# Nanobody mutations at the surface of an EthD domain-containing protein

The nanobody covered a surface of its target, an EthD domain-containing protein, where a helical stretch lay beside β-strands and an adjoining loop. The helical part mixed charged, polar and hydrophobic side chains, whereas the strands presented valines.

Target sequence: MIKVTVMYPYTEGARFDHTYYRDMHMPMVKARLGSACAYYTIDKGLTGRVPAEPPAFVAMCGFICDSVEGYEAAIQPHRAEILGDIANYTDIVPVVQVSEVIVERLDL

Starting nanobody sequence: QLQLVESGGGLVQAGGSMRLSCAASGSIDYYIMGWHRQAPGKQRELVAAILGKAISYDDSVKGRFTISRDNTKNTVYLQMNSLKVEDTAVYYCARDDLFIPSRTYWGQGTQVTVSS

Folding the sequences together gives this model.
């Protein structure tokens, strides 16, 4: 199980439309990923290390997927559509990380 | 295999200008194109990146450097103005894949030397 994290670095005054990202962009990406992605999260940055400090990232998402290969195969046909839609919510160049999910714990 | 070839480096006096070019052997559409630099004894650092219309700069170069691209020539540029001695480094072009982040292609680098 892997997680693809897309992080938008905080830059003072930079545009990020959280509503479009939540309601338009991310549902579209999930629809294109289909069963290759089990679920996703969207985070709005609140603070950095202390409350007065801006967050390191204004926004980020995480896609939970079975494998890197499955994720890549599902998203590749939709590259132009997904990348072309970024301008509708931001001018920030994102940072991407692929991680292995070592623990997914629900406190039951 | 994608190849990236940097050109335009050389010797320049402080306060001067220089333009770097990076010619790609394949498409740069829908990829993060970036300029990185490495000074002697330092880690390689990101200087500027471009993805579609989105652009980012390291704080040390904001207002002095401009990244641009020509998709019809598969070429990325770095216009460097008001050059300082601390800008002396080997400059590398990179192509990053937003969807396959483990696959970064690097050029061979071009030396930029800023003399006082």
């Amino acid at each position: 199980m892997i997680k693809v994290t897309v992080m938008y670095p905080y830059t003072e005054g930079a545009r990020f439309d959280h509503t479009y990202y939540r309601d338009m962009h991310m549902p579209m990406v999930k629809a294109r990923l289909g069963s290759a992605c089990a679920y996703y999260t969207i985070d709005k940055g609140l603070t950095g290390r202390v409350p007065a400090e801006p967050p390191a990232f204004v926004a980020m998402c995480g896609f939970i997927c079975d494998s890197v290969e499955g994720y890549e195969a599902a998203i590749q046909p939709h590259r132009a559509e997904i990348l072309g839609d970024i301008a509708n919510y931001t001018d920030i160049v994102p940072v991407v990380q692929v991680s292995e999910v070592i623990v997914e714990r629900l406190d039951l | 295999q994608l190849q990236l070839v940097e050109s335009g480096g050389g010797l320049v006096q402080a306060g001067g200008s220089m333009r770097l070019s990076c010619a790609a052997s394949g498409s740069i559409d829908y990829y993060i194109m970036g300029w990185h630099r490495q000074a002697p004894g330092k880690q390689r650092e990101l200087v500027a990146a471009i993805l579609g219309k989105a652009i980012s700069y390291d704080d040390s170069v904001k207002g002095r450097f401009t990244i641009s691209r020509d998709n019809t020539k598969n070429t990325v540029y770095l216009q460097m103005n008001s050059l300082k001695v601390e800008d002396t480094a080997v400059y590398y072009c990179a192509r990053d894949d937003l969807f396959i982040p483990s696959r970064t292609y690097w050029g061979q680098g071009t030396q930029v030397t800023v003399s006082s």

Residues were numbered sequentially along each chain, not by an antibody convention. Initially, the binder's CDR1 reached target Arg79, Ala80, Leu83 and Val93, CDR2 lay against the loop around Val93, and CDR3 spanned the helical and strand surfaces. All structures and binding outcomes were computational predictions, and none was measured. Each round was compared with the parent, the best design up to that point.

## Round 1. I100S

I100S ranked higher than the starting design and became the parent. In CDR3, Ile100 had rested against target Glu72, whereas serine hydrogen-bonded to both Glu72 and Gln76. Binder Asp97 also gained a hydrogen bond to Gln76. A small hydroxyl group probably suited this polar patch better than a branched hydrocarbon.

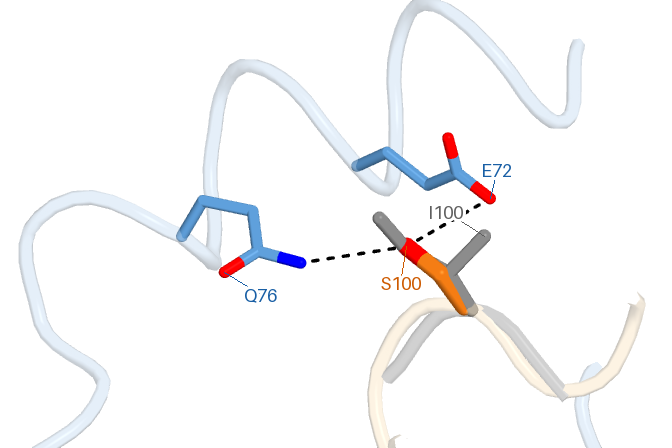
I100S is shown beside target Glu72 and Gln76, with the old side chain gray, the new one orange and target residues blue. In every panel, a dashed line is a polar contact in that particular model; only those that persist from model to model count as bonds in the text.

## Round 2. F99V and S100G

F99V with S100G scored far below the parent. In CDR3, Val99 kept phenylalanine's contacts with target Ile75, Arg79 and Leu83 but lost Gln76 and Ile82. Gly100 lost the serine's hydrogen bonds, and binder Pro101 left target Val96 and Val98. Either truncation could have contributed.

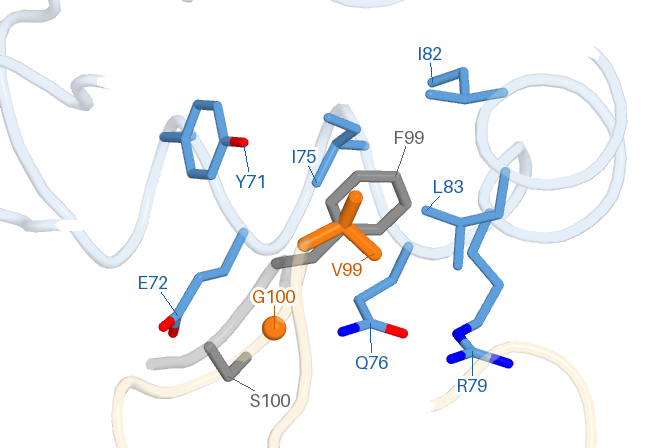
F99V and S100G are shown with target Glu72, Ile75, Gln76, Arg79, Ile82 and Leu83.

## Round 3. S56A and S100I

Combining S56A and S100I gave a much lower rank. In the parent, CDR2 Ser56 touched target Val93, and Ser100 hydrogen-bonded to target Glu72 and Gln76. Both hydroxyls were removed, but the variant could not be placed reliably on the target, leaving no new contacts to interpret.

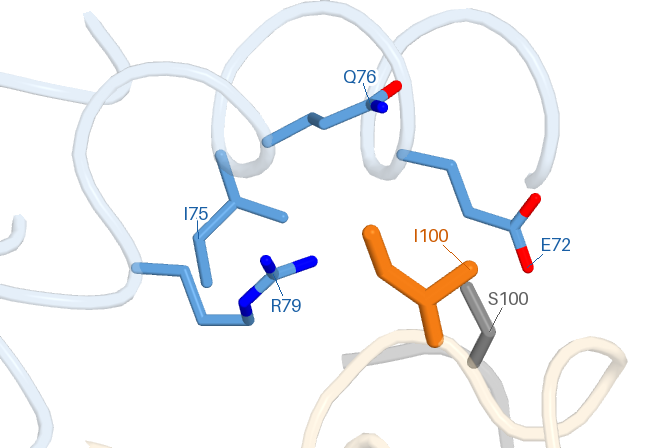
S100I is shown with target Glu72, Ile75, Gln76 and Arg79.

## Round 4. S102L

S102L ranked about level with the parent and was not retained. CDR3 Ser102 had made no consistent contact, while leucine reached target Val68 and Val98. Binder Leu98 and Phe99 gained backbone hydrogen bonds to target Tyr71 and Gln76, respectively. These gains may have been offset as binder Asp97 lost its bond to Gln76 and Leu98 left target Leu83.

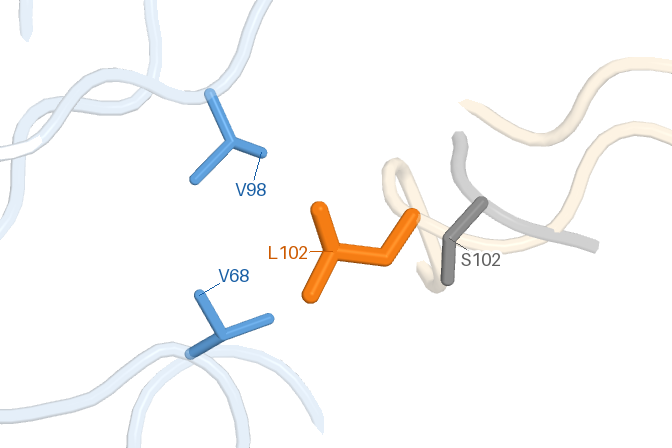
S102L is shown with target Val68 and Val98.

## Round 5. S100G

S100G alone underperformed the parent by a wide margin in silico. The hydrogen bonds to target Glu72 and Gln76 disappeared, glycine only grazed Glu72, and binder Pro101 lost target Val96. Serine's advantage therefore seemed to involve its hydroxyl as well as its size, although glycine may also have loosened the loop.

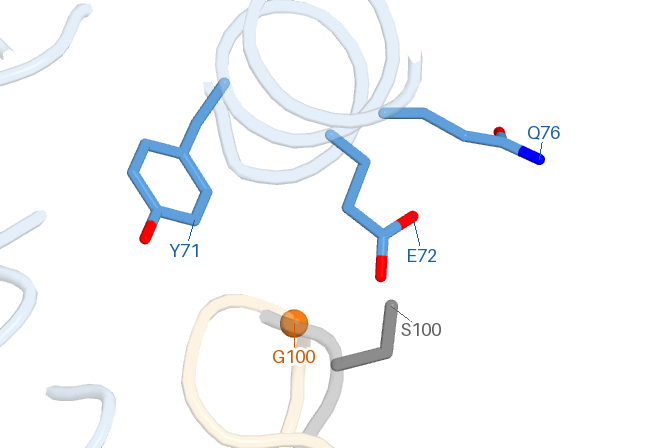
S100G is shown with target Tyr71, Glu72 and Gln76.

## Round 6. Y30E and D96G

Y30E with D96G scored above the parent, and both were carried forward. In CDR1, Glu30 kept tyrosine's backbone hydrogen bond to target Arg79 and its contact with Leu83, gave up Ala80, and added a salt bridge to Arg79. CDR3 position 96 made no stable contact before or after. Charge pairing was a plausible explanation, but this round did not separate the mutations.

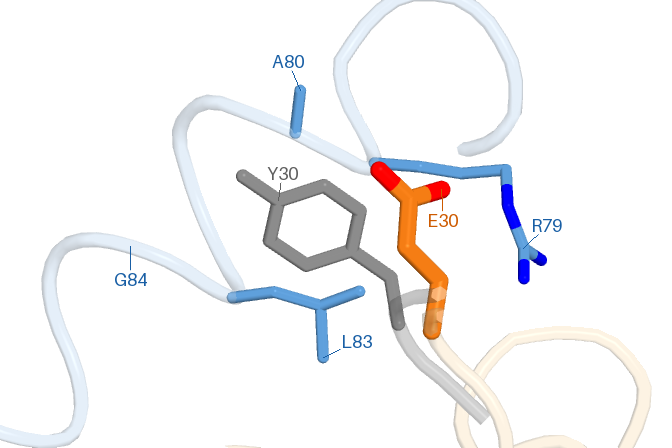
Y30E is shown with target Arg79, Ala80 and Leu83.

## Round 7. S102L and R103L

S102L with R103L left the rank essentially unchanged, so the parent stayed. Leu102 exchanged serine's marginal contact with target Glu72 for packing against Val68 and Val98, while neighbouring CDR3 position 103 had no lasting target contact in either form. As in round 4, covering the valines brought no clear advantage.

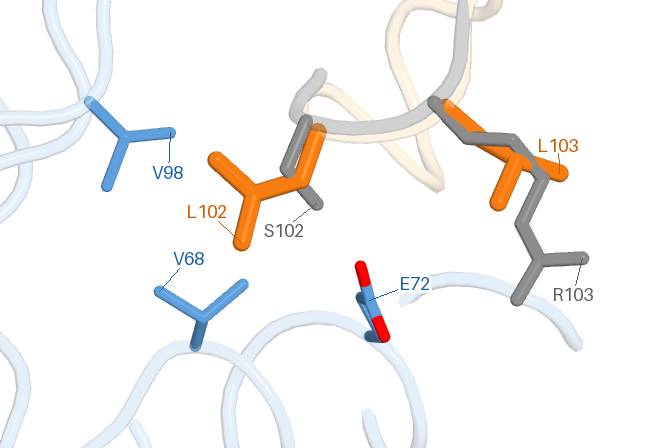
S102L and R103L are shown with target Val68, Glu72 and Val98.

## Round 8. G52L and S102L

G52L and S102L together outperformed the parent in silico, and both were kept. In CDR2, Leu52 reached target Leu83, where glycine had made no steady contact. Leu102 again covered target Val68 and Val98, and the backbone of binder Leu98 hydrogen-bonded to target Tyr71. Because S102L had been neutral earlier, the hydrophobic contact from Leu52 probably mattered, although G52L was not tested alone.

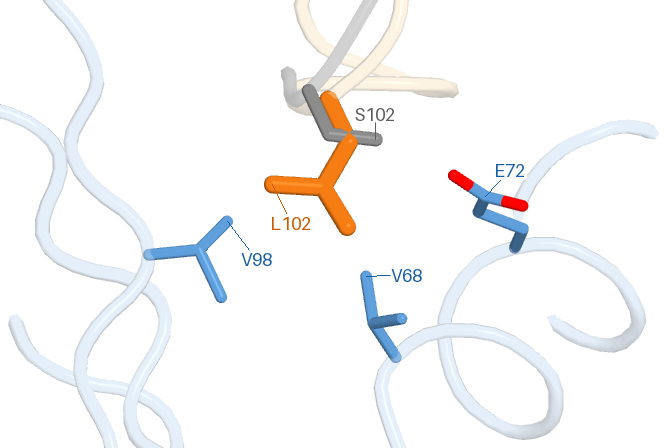
S102L is shown with target Val68, Glu72 and Val98.

## Round 9. E30Y and S100I

The double reversion E30Y and S100I ranked far lower than the parent. Tyr30 kept the backbone hydrogen bond to target Arg79 but could not form the salt bridge. Ile100 lay against target Glu72 and Gln76 without serine's hydrogen bond to Gln76. Losing polar pairing at both sites likely explained the drop.

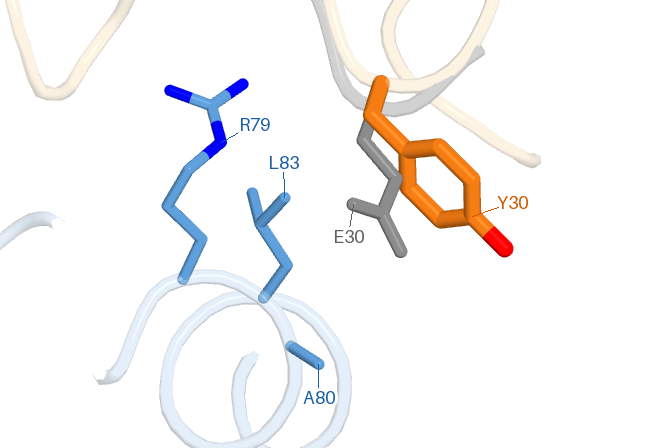
E30Y is shown with target Arg79, Ala80 and Leu83.

## Round 10. I50W and S100Y

The variant carrying I50W and S100Y scored below the parent. CDR2 position 50 only brushed target Val93 with either side chain. Tyr100 leaned on target Glu72 and Gln76, but the hydrogen bonds to Gln76 from Ser100 and the binder's Phe99 backbone were lost. Tyrosine's hydroxyl may have extended too far to replace serine's, though an effect of Trp50 could not be excluded.

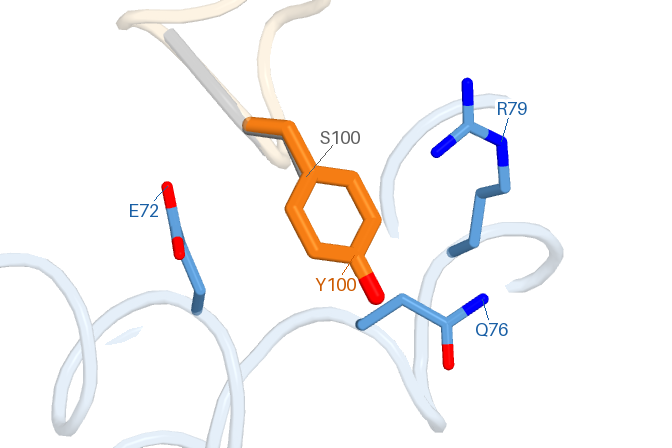
S100Y is shown with target Glu72, Gln76 and Arg79.

## Round 11. A49I and S56L

With A49I and S56L, the design fell far below the parent. Both CDR2 positions still touched target Val93, but Leu56 lacked the hydrogen bond that serine made to the Val93 backbone in this parent. Binder Leu98 also lost its bond to target Tyr71. The missing hydroxyl, crowding by larger side chains, or both may have been responsible.

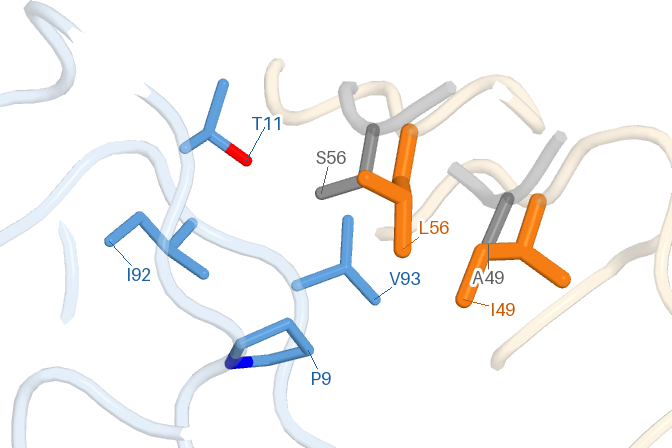
A49I and S56L are shown with target Pro9, Thr11, Ile92 and Val93.

## Round 12. I50L and L51Y

I50L with L51Y ranked lower than the parent. In CDR2, position 50 remained marginal, while Tyr51 kept leucine's contacts with target Leu83, Val93 and Pro94 and added Ile86. However, binder Leu52 shifted from Leu83 to Ile86, and binder Ser56 lost its hydrogen bond. The larger ring may have displaced its neighbours, but neither mutation was isolated.

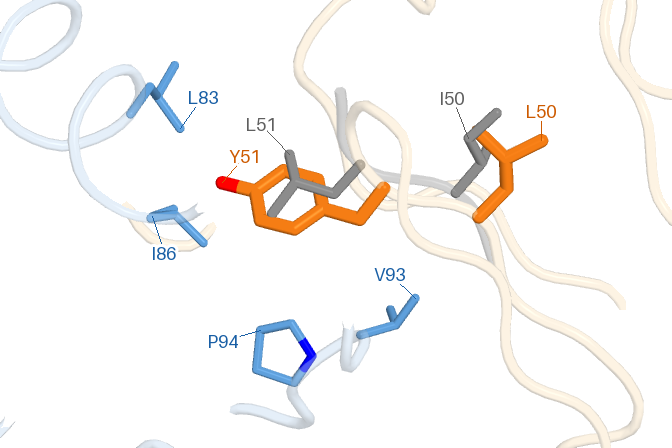
I50L and L51Y are shown with target Leu83, Ile86, Val93 and Pro94.

## Round 13. E30F and F99E

Pairing E30F with F99E underperformed the parent in silico. Phe30 lay against target Arg79, Ala80 and Leu83 without the salt bridge. Glu99 formed its own bridge to Arg79 but lost target Ile82 and brought a charge close to Ile75 and Leu83. Exchanging the acidic and aromatic side chains apparently matched this surface less well.

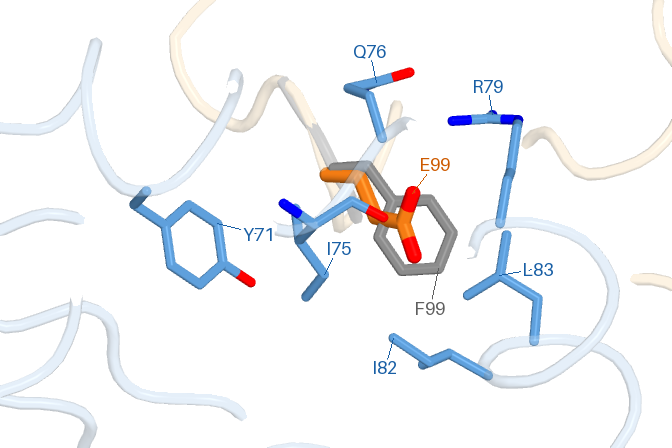
F99E is shown with target Ile75, Gln76, Arg79, Ile82 and Leu83.

## Round 14. S56T

S56T scored on a par with the parent and was not adopted. Like serine, threonine touched target Val93 and hydrogen-bonded to its backbone. The site appeared to tolerate an extra methyl group when the hydroxyl was preserved.

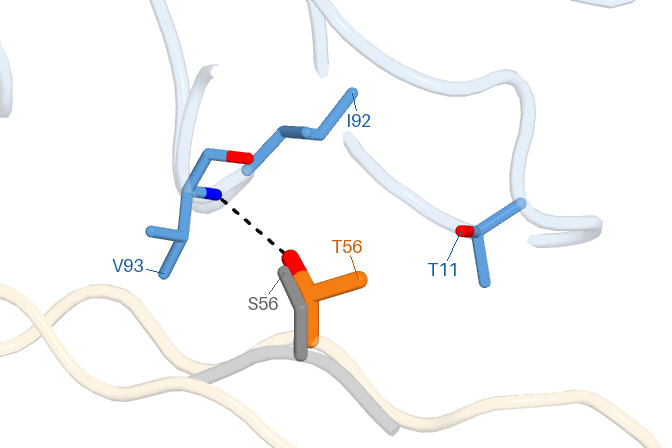
S56T is shown with target Thr11, Ile92 and Val93.

## Round 15. E30Y

On its own, E30Y ranked below the parent. Tyrosine kept the backbone hydrogen bond and contacted target Arg79, Ala80 and Leu83, but the salt bridge disappeared and binder Leu51 left Leu83. This isolated a benefit of glutamate, probably from its charge. The larger drop in round 9 suggested that S100I had carried an additional cost.

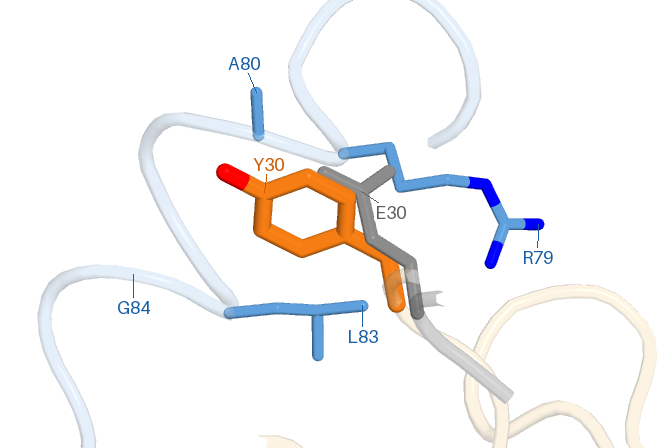
E30Y is shown with target Arg79, Ala80, Leu83 and Gly84.

## Round 16. I32L and P101R

I32L with P101R scored far below the parent. CDR3 Pro101 had nestled among target Tyr71, Glu72, Val96 and Val98, whereas arginine kept only the Val98 packing and made a backbone hydrogen bond to Glu72. In CDR1, Leu32 nearly lost isoleucine's contact with target Val93, and binder Ala49, Leu51 and Ser56 each lost an interaction there. Both hydrophobic patches were disturbed, so the cost could not be assigned to one mutation.

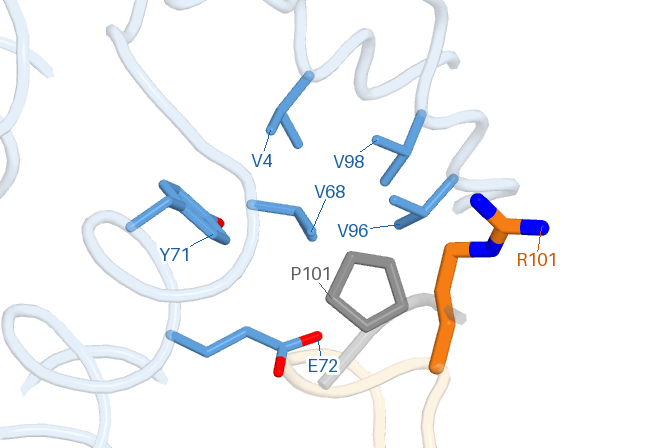
P101R is shown with target Tyr71, Glu72, Val96 and Val98.

## Round 17. S56Y and D97N

S56Y and D97N together ranked lower than the parent. Tyr56 still touched target Val93 but made no hydrogen bond to its backbone. In CDR3, neutral Asn97 lost aspartate's salt bridge to target Arg79 and scarcely reached Gln76, while binder Glu30 lost its backbone bond to Arg79. The polar losses at either site could have accounted for the result.

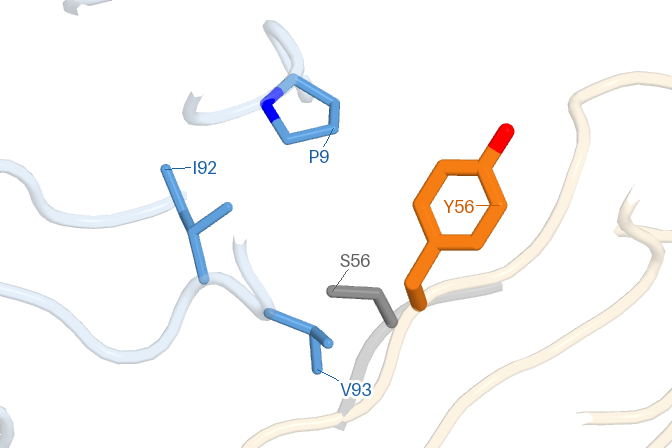
S56Y is shown with target Pro9, Ile92 and Val93.

## Final design and target preferences

The best design was the round 8 variant, which carried Y30E, G52L, D96G, I100S and S102L. It ranked far above the starting nanobody, and its interface was predicted with confidence.

Final nanobody sequence: QLQLVESGGGLVQAGGSMRLSCAASGSIDEYIMGWHRQAPGKQRELVAAILLKAISYDDSVKGRFTISRDNTKNTVYLQMNSLKVEDTAVYYCARGDLFSPLRTYWGQGTQVTVSS

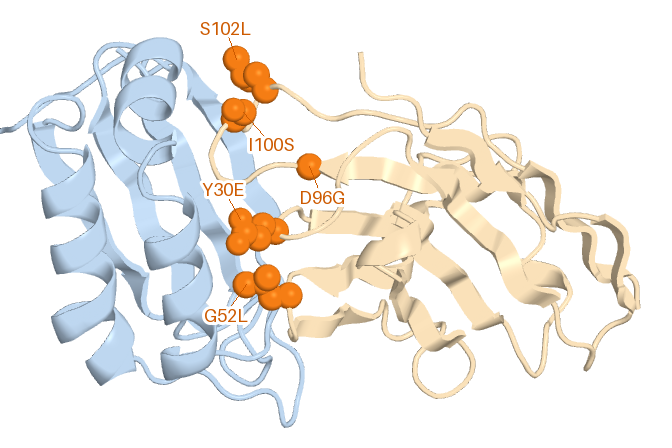
The final complex is shown with the target pale blue, the binder pale orange and side chains that differ from the start as orange spheres.

The predictions favored a binder that combined hydrophobic coverage with well-placed polar groups. Acidic side chains at binder positions 30 and 97 paired with target Arg79, with the direct evidence coming from Glu30. Small hydroxyl-bearing residues suited two sites: serine at position 100, facing target Gln76, and serine or threonine at position 56, facing the backbone of target Val93.

The favored hydrophobic arrangement placed binder Phe99 against target Ile75, Ile82 and Leu83, and binder Pro101 against target Tyr71, Val96 and Val98. Binder Ile32, Ala49, Leu51 and Leu52 covered the patch around target Leu83 and Val93. Support for these residues came from paired mutations and was less certain, and binder Leu102 gave no clear gain alone.

The predictions argued against glycine or bulky residues at binder position 100 and aromatic residues at position 30. Variants that removed the hydroxyl at 56, neutralized Asp97, enlarged Ala49 or Leu51, or replaced Phe99 or Pro101 also ranked lower, each alongside another mutation. Added bulk was favored only when the salt bridges and the two hydroxyl hydrogen bonds were preserved.